# Working through mutations in an antibody Fv against a DinB-like protein

The starting design is an antibody Fv, with a heavy chain (HC) and a light chain (LC), that sits across helices and loops of a DinB-like domain-containing protein from Chloroflexota. All structures here are computed rather than measured, so every effect on binding is a prediction.

Target sequence: MDALGFMKQTLDFIHRGFRGAPEGLSDHQLHFVPEGQSHSVAWCMWHAARIEDLFFQQIFQGKPAEWETGGWAAKTGLPEKGFGTGQTTEDAAALRIASLEQFREYQARVAELSVAFLESASKEDLEREVKLGERTEKLGESINLHLVIHLNGHRGEVNLLRGMMGFDPVLLNQGG

Starting design: VH: QVQLVQSGAEVKKPGASVKVSCKASGYDFLWFYMHWVRQAPGQGLEWMGEILPLIGKTNYNEKFKSRVTMTRDTSTSTVYMELSSLRSEDTAVYYCARDKGDGALDLWGQGTTVTVSS VL: DIQMTQSPSSLSASVGDRVTITCRASQGIFKFLAWYQQKPGKAPKLLIYSASRLHTGVPSRFSGSGSGTDFTFTISSLQPEDIATYYCQQYSNTPVTFGQGTKLEIK

Predicted structure:
């Protein structure tokens, strides 16, 4: 299995995890934040999709984010701006998805575009440089750090939050 | 200390350009939109545009779009607003302000007075 | 563009009074509205965002309410240090727009 194949498989696992994140949750449970914490399942879903959209569309390709072109802030009742990074604990805890149905559509669209990018990429493209502020990273390193490692961490948060509310973890009960 | 510190007052003649700087410190500069808002003497607040420092993406108010340019220097955590073809009605205090992530402006620079007169 | 209309343009009240300022949007903005206080010669300060959420460090005598097109800002018991001009701001759509301001004075 080459690096692109590994990335596609890993991203698919992450996508399935976030697609399943709200399963069985009421609106209250979707937005539940443990005492002394700031991340809900909703926050994790929003942050993950916004970061994926930012990297795959804007940073890697110079394209507008799907968030903007699809008008998803208005459709979902979420902030037009912001990605969650650097957000205060108060603002993070207050995040609410007003339309889960619309948000799942956004999430699915982001996943589709990310997969299309990876399917069009070559192994040589993974050595291409991308710029993040002052830093220069190889495309492959950027995908690994900001999309594989980072988003999978938030998938772990989702499963912790689900467990705290008495729900099964997503994907951990598959074959296992 | 979380703050925005702007460059000093400017006096310009009609037809000139002005470039105002806004240096950010104490927070994650790249990830928050920075806005520019101006206020003419005795008047209200007027939004000019915004920039995301991470990627340099700008959105301008159509009123200013032909004359305004917003840029940033990520190595110094500084944003710039340049307004060209100055007119007397451009006399105002120019503020930079940080977007807290939802569109509300929770941190403001001290303001830069630009006076356009012959 | 979304026009923001504040009422009243100016207001005079006594210390301890309840003060109410309204803000009306020309189209629906859900809860994407903020309130600012500006003292002479100073930059605006954020008081309230998301129509009703108090910004960190803002005294609890300040409050906001509303959704859609009609919004209200209230000072429950006016203090001498509350002399300022108050602005609402919509951040639902670009261009971002502000109300024309309400100048508050103590009798």
């Amino acid at each position: 299995m080459d690096a692109l194949g590994f990335m596609k498989q890993t991203l698919d696992f992450i996508h399935r995890g976030f697609r399943g994140a709200p399963e069985g949750l009421s609106d209250h449970q979707l937005h539940f934040v443990p005492e002394g914490q700031s991340h809900s399942v909703a926050w994790c879903m929003w942050h993950a999709a916004r970061i994926e959209d930012l990297f795959f569309q804007q940073i890697f390709q110079g394209k507008p984010a799907e968030w903007e072109t699809g008008g998803w802030a208005a459709k979902t009742g979420l902030p037009e701006k912001g990605f969650g990074t650097g957000q205060t604990t108060e603002d993070a805890a207050a995040l609410r998805i007003a339309s889960l149905e619309q948000f799942r559509e956004y999430q699915a669209r982001v996943a589709e575009l990310s997969v299309a990018f990876l399917e069009s990429a070559s192994k040589e493209d993974l050595e291409r440089e991308v710029k993040l502020g002052e830093r220069t990273e190889k495309l492959g390193e950027s995908i690994n750090l900001h999309l594989v490692i980072h988003l999978n961490g938030h998938r772990g948060e989702v499963n912790l939050l689900r467990g705290m509310m008495g729900f099964d973890p997503v994907l951990l009960n598959q074959g296992g | 200390q979380v703050q925005l510190v702007q460059s000093g007052a400017e006096v310009k003649k009609p037809g000139a350009s002005v470039k105002v700087s806004c240096k950010a410190s104490g927070y994650d500069f790249l990830w928050f939109y920075m806005h520019w808002v101006r206020q003419a003497p005795g008047q209200g607040l007027e939004w000019m545009g915004e920039i995301l420092p991470l990627i340099g993406k700008t959105n301008y108010n159509e009123k200013f779009k032909s004359r305004v340019t917003m840029t940033r220097d990520t190595s110094t955590s500084t944003v710039y607003m340049e307004l060209s073809s100055l007119r007397s009605e451009d006399t105002a205090v120019y503020y930079c302000a940080r977007d807290k992530g939802d569109g509300a402006l929770d941190l403001w620079g001290q303001g830069t007075t630009v006076t356009v007169s012959s | 563009d979304i026009q923001m209309t504040q009422s009243p343009s100016s207001l005079s009240a006594s210390v301890g009074d309840r003060v109410t300022i309204t803000c009306r949007a020309s189209q629906g903005i859900f809860k994407f509205l903020a309130w600012y206080q500006q003292k002479p010669g100073k930059a605006p300060k954020l008081l309230i965002y998301s129509a009703s959420r108090l910004h960190t460090g803002v005294p609890s005598r300040f409050s906001g309410s509303g959704s859609g097109t009609d919004f209200t800002f209230t000072i429950s018991s006016l203090q001498p240090e509350d002399i300022a001009t108050y602005y609402c701001q919509q951040y639902s759509n670009t261009p971002v727009t502000f109300g024309q301001g309400t100048k508050l004075e103590i009798k």

Numbering is sequential along each chain and follows no antibody scheme.

HC Trp31 rests on target Ile51 and Leu54, in a helix, and on Phe83 and Thr85, in a long loop. HC Phe32, Tyr33, Leu52, Gly101 and Asp102 and LC Phe32 also line that loop. Salt bridges join HC Glu50 to target Lys81, HC Lys57 to target Glu68, and HC Lys100 to target Asp91. HC Leu30, Thr74 and Ser75 meet a second target loop at Gly133 and Glu134.

Each design is compared with the parent sequence, meaning the best one so far.

## Design 1: HC aspartate 28 to asparagine and tryptophan 31 to methionine

Problem: What happens when CDR-H1 loses a negative charge and trades an aromatic ring for a flexible chain?

Solution: The pair is computed to be strongly unfavorable, and no reliable pose emerges. In the parent sequence, HC Asp28 only grazes target Thr85, while HC Trp31 covers target Ile51, Leu54, Phe83 and Thr85. Losing that broad ring is the likelier cause, though this design cannot separate the mutations.

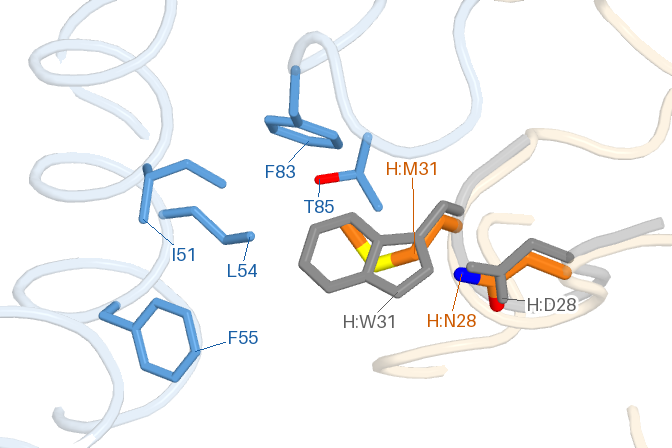
HC tryptophan 31 to methionine and aspartate 28 to asparagine near target Ile51, Leu54, Phe83 and Thr85, with old side chains gray, new ones orange and target residues blue. Only one of the repeated predictions is pictured each time, with dashes for its possible hydrogen bonds; the text goes by what most predictions agree on, which may be fewer bonds.

## Design 2: HC tryptophan 31 to isoleucine

Problem: Can a branched hydrophobic residue stand in for this CDR-H1 tryptophan?

Solution: The mutation is computed to be strongly unfavorable, again leaving no trustworthy pose. Since nothing else changes, hydrophobicity alone appears insufficient. Isoleucine is probably too small to reach from the target helix at Ile51 and Leu54 to the loop at Phe83 and Thr85.

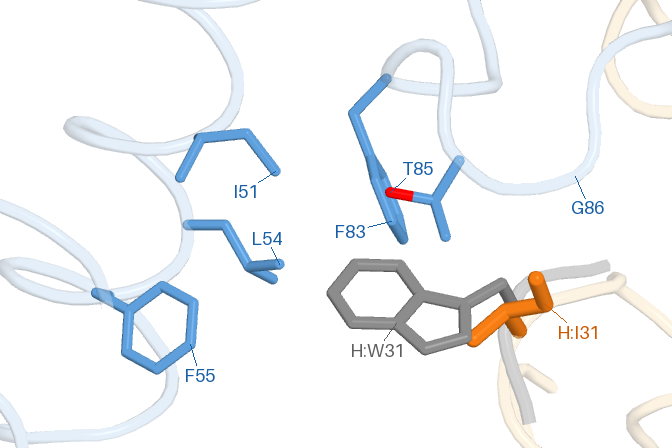
HC tryptophan 31 to isoleucine, with target Ile51, Leu54, Phe55, Phe83 and Thr85.

## Design 3: HC tryptophan 31 to glutamine and leucine 54 to methionine

Problem: How does an amide in CDR-H1 fare alongside a methionine in CDR-H2?

Solution: Together they are computed to be strongly unfavorable, and the Fv cannot be placed with confidence. Glutamine offers a polar tip to the largely nonpolar patch that HC Trp31 covers. HC Leu54 only brushes target Leu54, Ile59, Leu132 and Gly133 beforehand, and the effect of replacing it is not isolated.

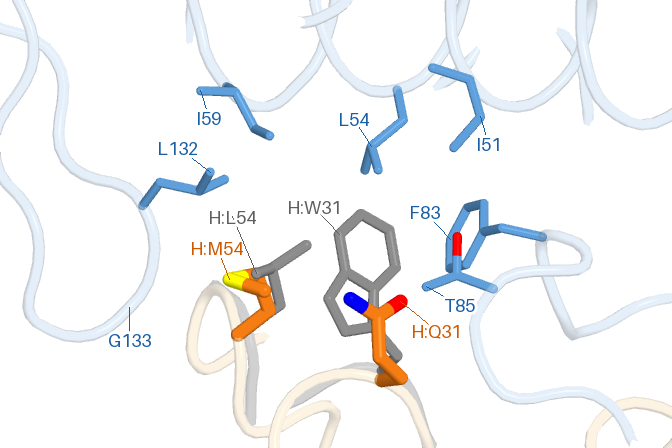
HC tryptophan 31 to glutamine and leucine 54 to methionine, overlaid on the parent pose near target Ile51, Leu54, Phe83 and Leu132.

## Design 4: LC phenylalanine 32 to tryptophan

Problem: What does a larger aromatic ring do in CDR-L1?

Solution: This mutation is computed to be strongly favorable, and the design becomes the parent sequence. Phenylalanine lies against target Leu78, whereas tryptophan covers both Leu78 and Pro79. Proline rings pack well against aromatic faces, so the gain plausibly comes from burying more of this nonpolar stretch of loop.

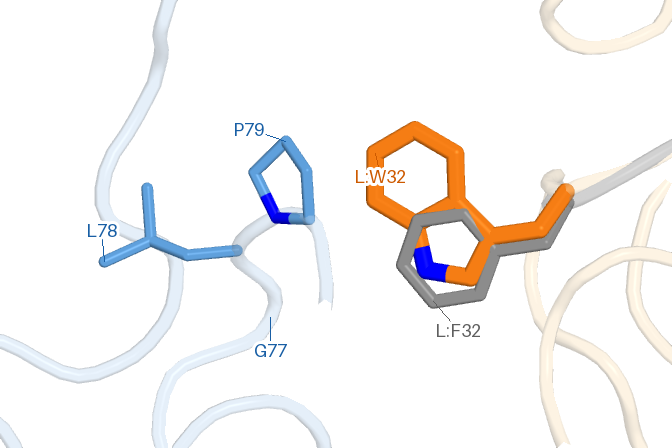
LC phenylalanine 32 to tryptophan beside target Gly77, Leu78 and Pro79.

## Design 5: HC asparagine 59 to aspartate

Problem: Does adding a negative charge to CDR-H2 matter?

Solution: The computed effect is neutral, so the parent sequence stays. Neither residue keeps a steady contact with the target, which probably explains why the charge makes little difference.

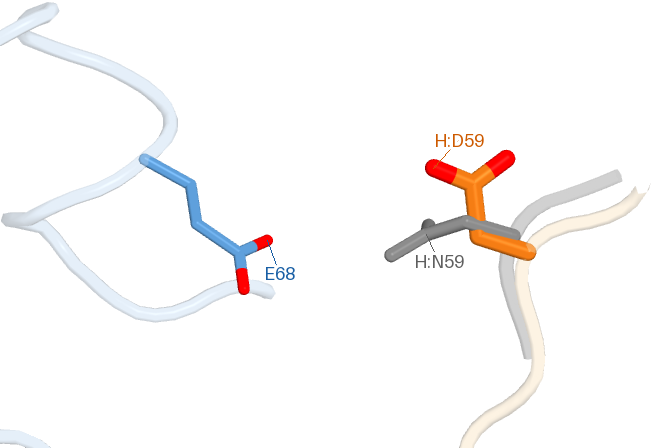
HC asparagine 59 to aspartate, shown with target Glu68.

## Design 6: HC phenylalanine 32 to leucine and glycine 101 to aspartate

Problem: What follows from shrinking a CDR-H1 side chain while adding an acidic one to CDR-H3?

Solution: The combination is computed to be favorable, and both mutations enter the parent sequence. HC Leu32 sits on target Gly86 just as phenylalanine does. HC Gly101, by now only lightly touching target Pro79, Lys81 and Gly82, gives way to an aspartate that packs against Gly82 and Gln87. It also makes a backbone-to-backbone hydrogen bond with Gly82 and hydrogen bonds to the backbone of Phe83 and Gly84.

A carboxylate suits the exposed backbone NH groups of a glycine-rich loop, although the credit cannot be assigned to either mutation alone. Elsewhere, HC Glu50 adds packing against target Lys81, and HC Ile55 leaves target Gln58.

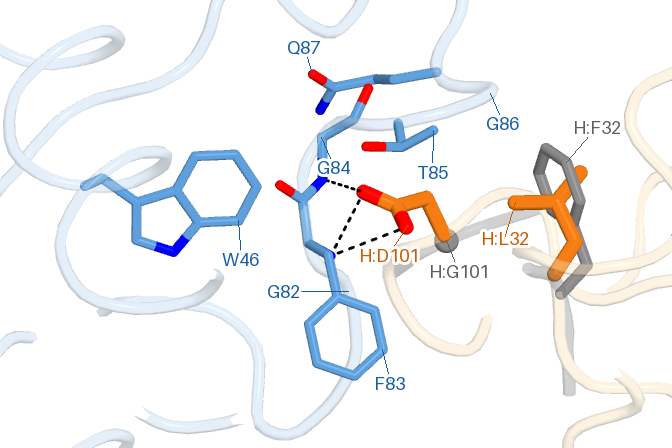
HC glycine 101 to aspartate and phenylalanine 32 to leucine along the target loop from Gly82 to Gln87.

## Design 7: HC leucine 54 to tyrosine

Problem: How does CDR-H2 respond to a longer, aromatic side chain?

Solution: The change is computed to be strongly unfavorable. In the current parent sequence, HC Leu54 packs against target Leu132 and shares a backbone hydrogen bond with Gly133. Tyrosine keeps Leu132, reaches Phe55 and hydrogen bonds to Arg135, but loses the backbone bond.

HC Asp28 gains target Gly86, while HC Thr74 and Ser75 lose their hold on target Gly133 and Glu134, and LC Tyr49 stops packing on target Asp91. The bulkier ring seems to unseat more than its new contacts repay.

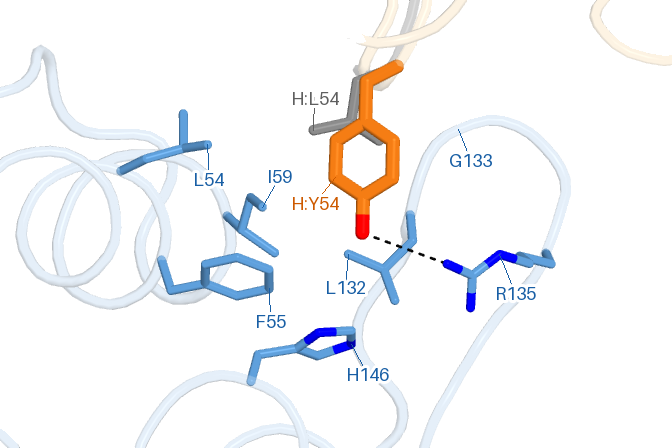
HC leucine 54 to tyrosine among target Phe55, Leu132, Gly133 and Arg135.

## Design 8: HC leucine 30 to isoleucine and leucine 32 to phenylalanine

Problem: What if CDR-H1 takes a leucine isomer and regains its original phenylalanine?

Solution: These mutations are computed to be strongly unfavorable. The immediate partners stay the same, with HC position 30 on target Gly133 and HC position 32 on target Gly86. HC Leu54 loses its backbone bond to target Gly133, though it gains packing on target Leu54, and HC Ile55 regains target Gln58. A shift in seating may be responsible, but the contacts do not clearly explain so large a loss or show which mutation causes it.

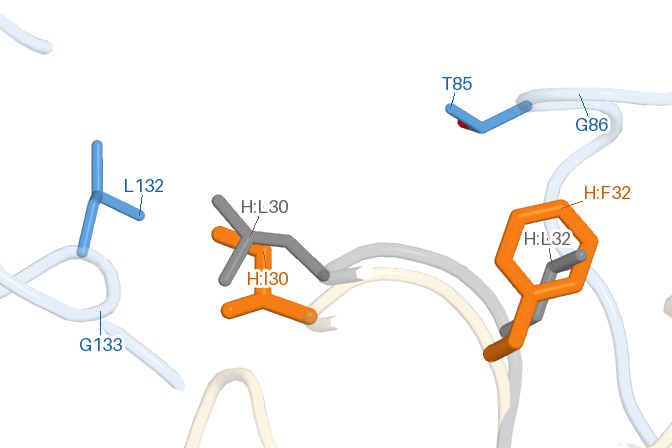
HC leucine 32 to phenylalanine and leucine 30 to isoleucine near target Thr85, Gly86, Leu132 and Gly133.

## Design 9: HC glutamate 50 to alanine

Problem: What is the effect of trimming this CDR-H2 acid to a methyl group?

Solution: The trimming is computed to be unfavorable. Glutamate packs against target Lys81 and forms a salt bridge with it, while alanine makes no lasting contact. HC Leu32 also leaves target Gly86, and HC Ile55 picks up target Gln58. The lost charge pair is the most direct explanation.

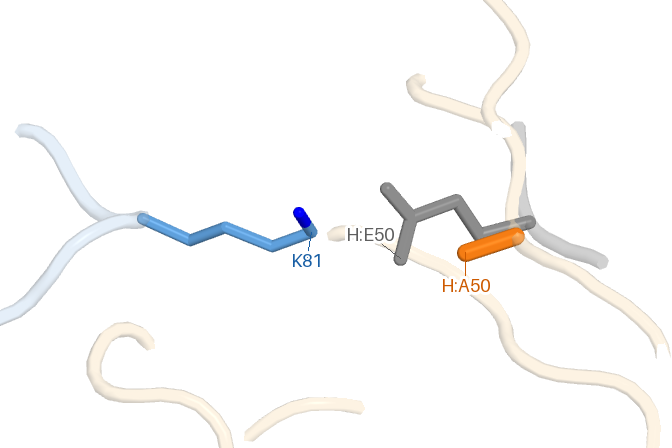
HC glutamate 50 to alanine next to target Lys81.

## Design 10: LC threonine 94 to asparagine

Problem: Does exchanging a hydroxyl for an amide in CDR-L3 alter the prediction?

Solution: The exchange is computed to be neutral and is not kept. Threonine skims target Lys81, and asparagine hydrogen bonds to it. HC Asp102 also no longer sits near the like-charged target Asp91. The new bond may simply replace one made with water, yielding little net gain.

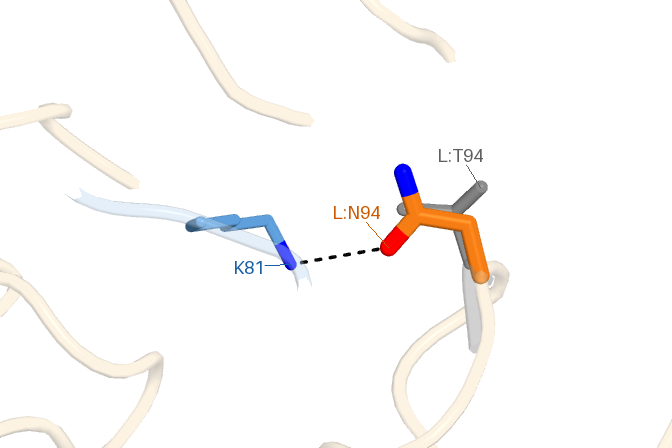
LC threonine 94 to asparagine next to target Lys81.

## Design 11: LC proline 95 to threonine

Problem: What comes of replacing the rigid proline in CDR-L3?

Solution: The replacement is computed to be favorable and joins the parent sequence. Neither proline nor threonine steadily touches the target. However, the neighboring LC Thr94 now packs against target Glu80, and HC Ile55 returns to target Gln58. The benefit is probably indirect, with a less constrained backbone letting the loop settle differently.

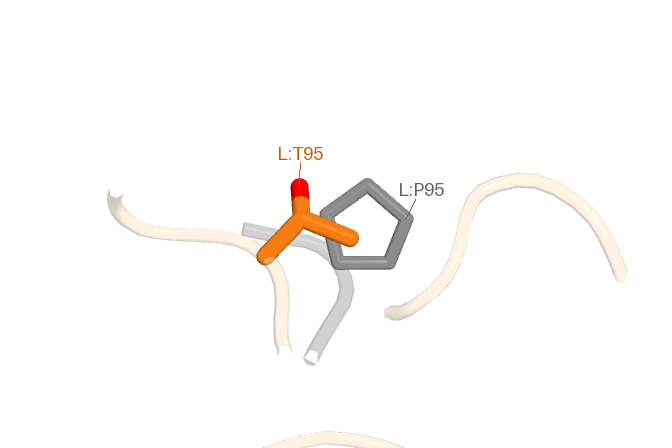
LC proline 95 to threonine, with no target residue close enough to be drawn.

## Design 12: HC glutamate 50 to tyrosine and aspartate 101 to leucine

Problem: Can uncharged, bulkier residues replace these acids in CDR-H2 and CDR-H3?

Solution: The double mutation is computed to be strongly unfavorable, with no dependable pose. Tyrosine cannot reproduce the salt bridge to target Lys81, and a leucine side chain cannot hydrogen bond to the backbone of target Phe83 and Gly84. Both losses could contribute, as could crowding.

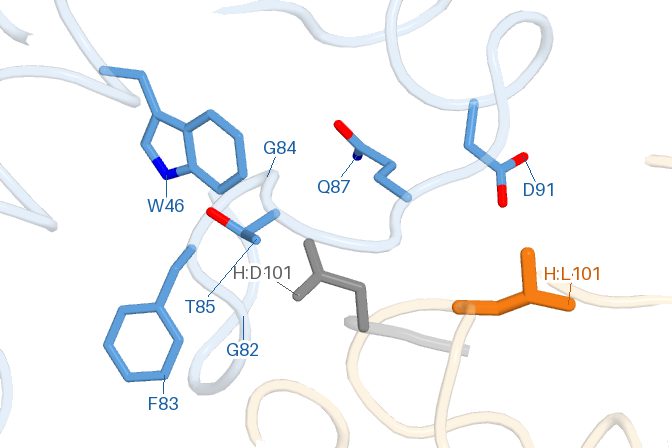
HC aspartate 101 to leucine, overlaid on the parent pose near target Trp46, Gly82, Phe83, Gly84 and Gln87.

## Design 13: HC aspartate 106 to glycine and LC threonine 94 to asparagine

Problem: How does the CDR-L3 asparagine fare in the current parent sequence, paired with a glycine in CDR-H3?

Solution: Overall the pair is computed to be neutral, and neither mutation carries forward. HC position 106 has no steady target partner before or after. LC Asn94 trades threonine's packing on target Glu80 for glancing contact with Glu68, Glu80 and Lys81, while HC Asp102 again loses its closeness to target Asp91. Both positions look tolerant, unless small effects cancel.

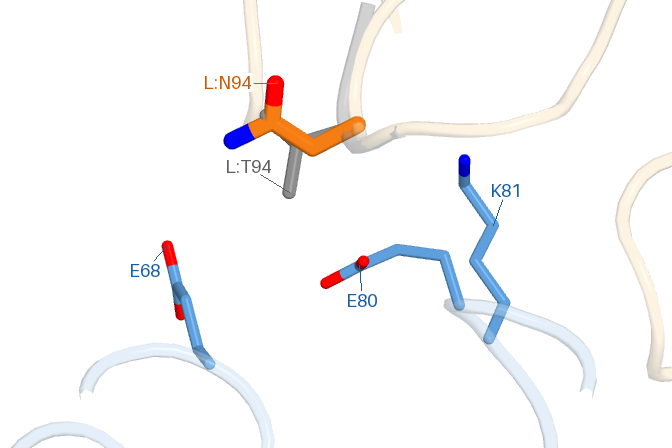
LC threonine 94 to asparagine near target Glu68, Glu80 and Lys81.

## Design 14: HC aspartate 101 to valine

Problem: What does a nonpolar residue of similar size do at this CDR-H3 position?

Solution: Valine is computed to be unfavorable. It preserves the packing against target Gly82 and Gln87 but loses the hydrogen bonds to the backbone of Gly82, Phe83 and Gly84. This single mutation suggests that aspartate contributes through polar bonding as well as by filling space.

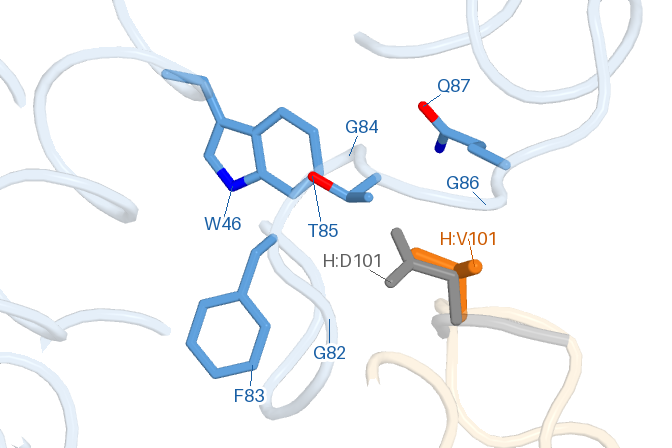
HC aspartate 101 to valine against target Gly82, Phe83, Gly84 and Gln87.

## Design 15: HC tryptophan 31 to tyrosine and LC tryptophan 32 to tyrosine

Problem: Can tyrosine substitute for tryptophan in both CDR-H1 and CDR-L1?

Solution: The substitutions are computed to be strongly unfavorable. HC Tyr31 retains target Leu54 and Thr85 but gives up Ile51, Phe55 and Phe83. LC Tyr32 keeps target Pro79 and hydrogen bonds to the backbone of Gly77, but loses Leu78. HC Leu54 also swaps its backbone bond with target Gly133 for packing on target Leu54, and HC Ile55 and Thr74 lose packing on target Ile59 and Glu134, respectively. The smaller rings probably cover too little nonpolar surface, though their separate costs are unknown.

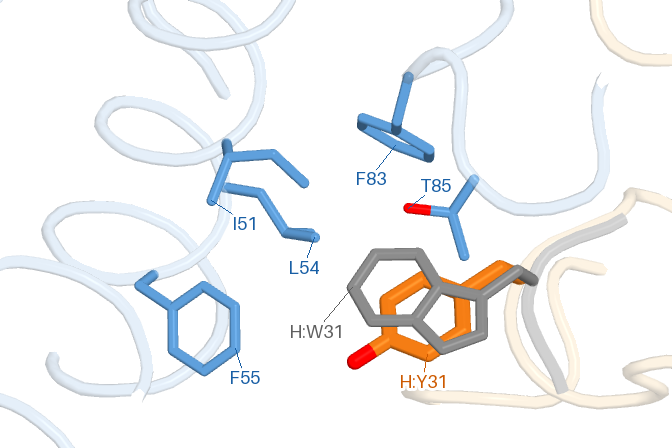
HC tryptophan 31 to tyrosine, with target Ile51, Leu54, Phe55, Phe83 and Thr85.

## The final design

The best sequence is design 11, which is computed to be strongly favorable relative to the start and has a confidently predicted interface. It carries LC phenylalanine 32 to tryptophan, HC phenylalanine 32 to leucine, HC glycine 101 to aspartate and LC proline 95 to threonine.

Final design: VH: QVQLVQSGAEVKKPGASVKVSCKASGYDFLWLYMHWVRQAPGQGLEWMGEILPLIGKTNYNEKFKSRVTMTRDTSTSTVYMELSSLRSEDTAVYYCARDKDDGALDLWGQGTTVTVSS VL: DIQMTQSPSSLSASVGDRVTITCRASQGIFKWLAWYQQKPGKAPKLLIYSASRLHTGVPSRFSGSGSGTDFTFTISSLQPEDIATYYCQQYSNTTVTFGQGTKLEIK

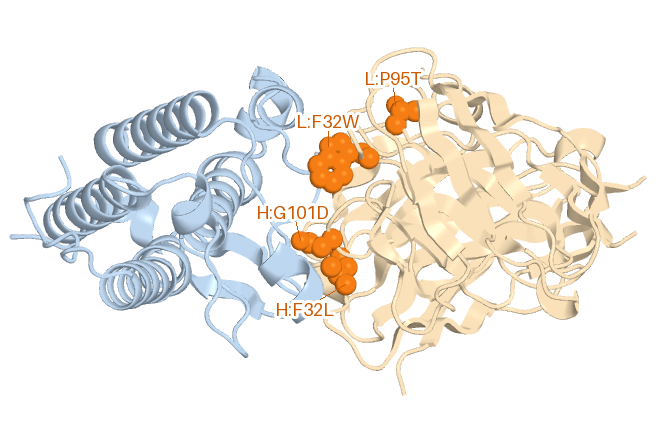
The whole final complex, with the target pale blue, the binder pale orange and side chains that differ from the start as orange spheres.

## What this target wants from a binder

The predictions favor broad aromatic faces on the target's nonpolar patches: tryptophan at HC 31 over target Ile51, Leu54, Phe55, Phe83 and Thr85, and tryptophan at LC 32 over target Leu78 and Pro79. They also favor well-placed acids, with HC Glu50 paired to target Lys81 and HC Asp101 bonded to the target backbone from Gly82 to Gly84.

Near target Leu132 and Gly133, leucine is preferred to tyrosine at HC 54. Leucines at HC 30 and 32 are favored as a pair, and threonine is preferred to proline at LC 95. Salt bridges from HC Lys57 to target Glu68, and from HC Lys100 and LC Arg53 to target Asp91, complete the modelled interface but remain untested. The mutations at HC 59, HC 106 and LC 94 make little predicted difference.

The predictions argue against shrinking the tryptophans, removing the acids at HC 50 and 101, or adding bulk that disturbs the backbone contacts with target Gly133 and Glu134.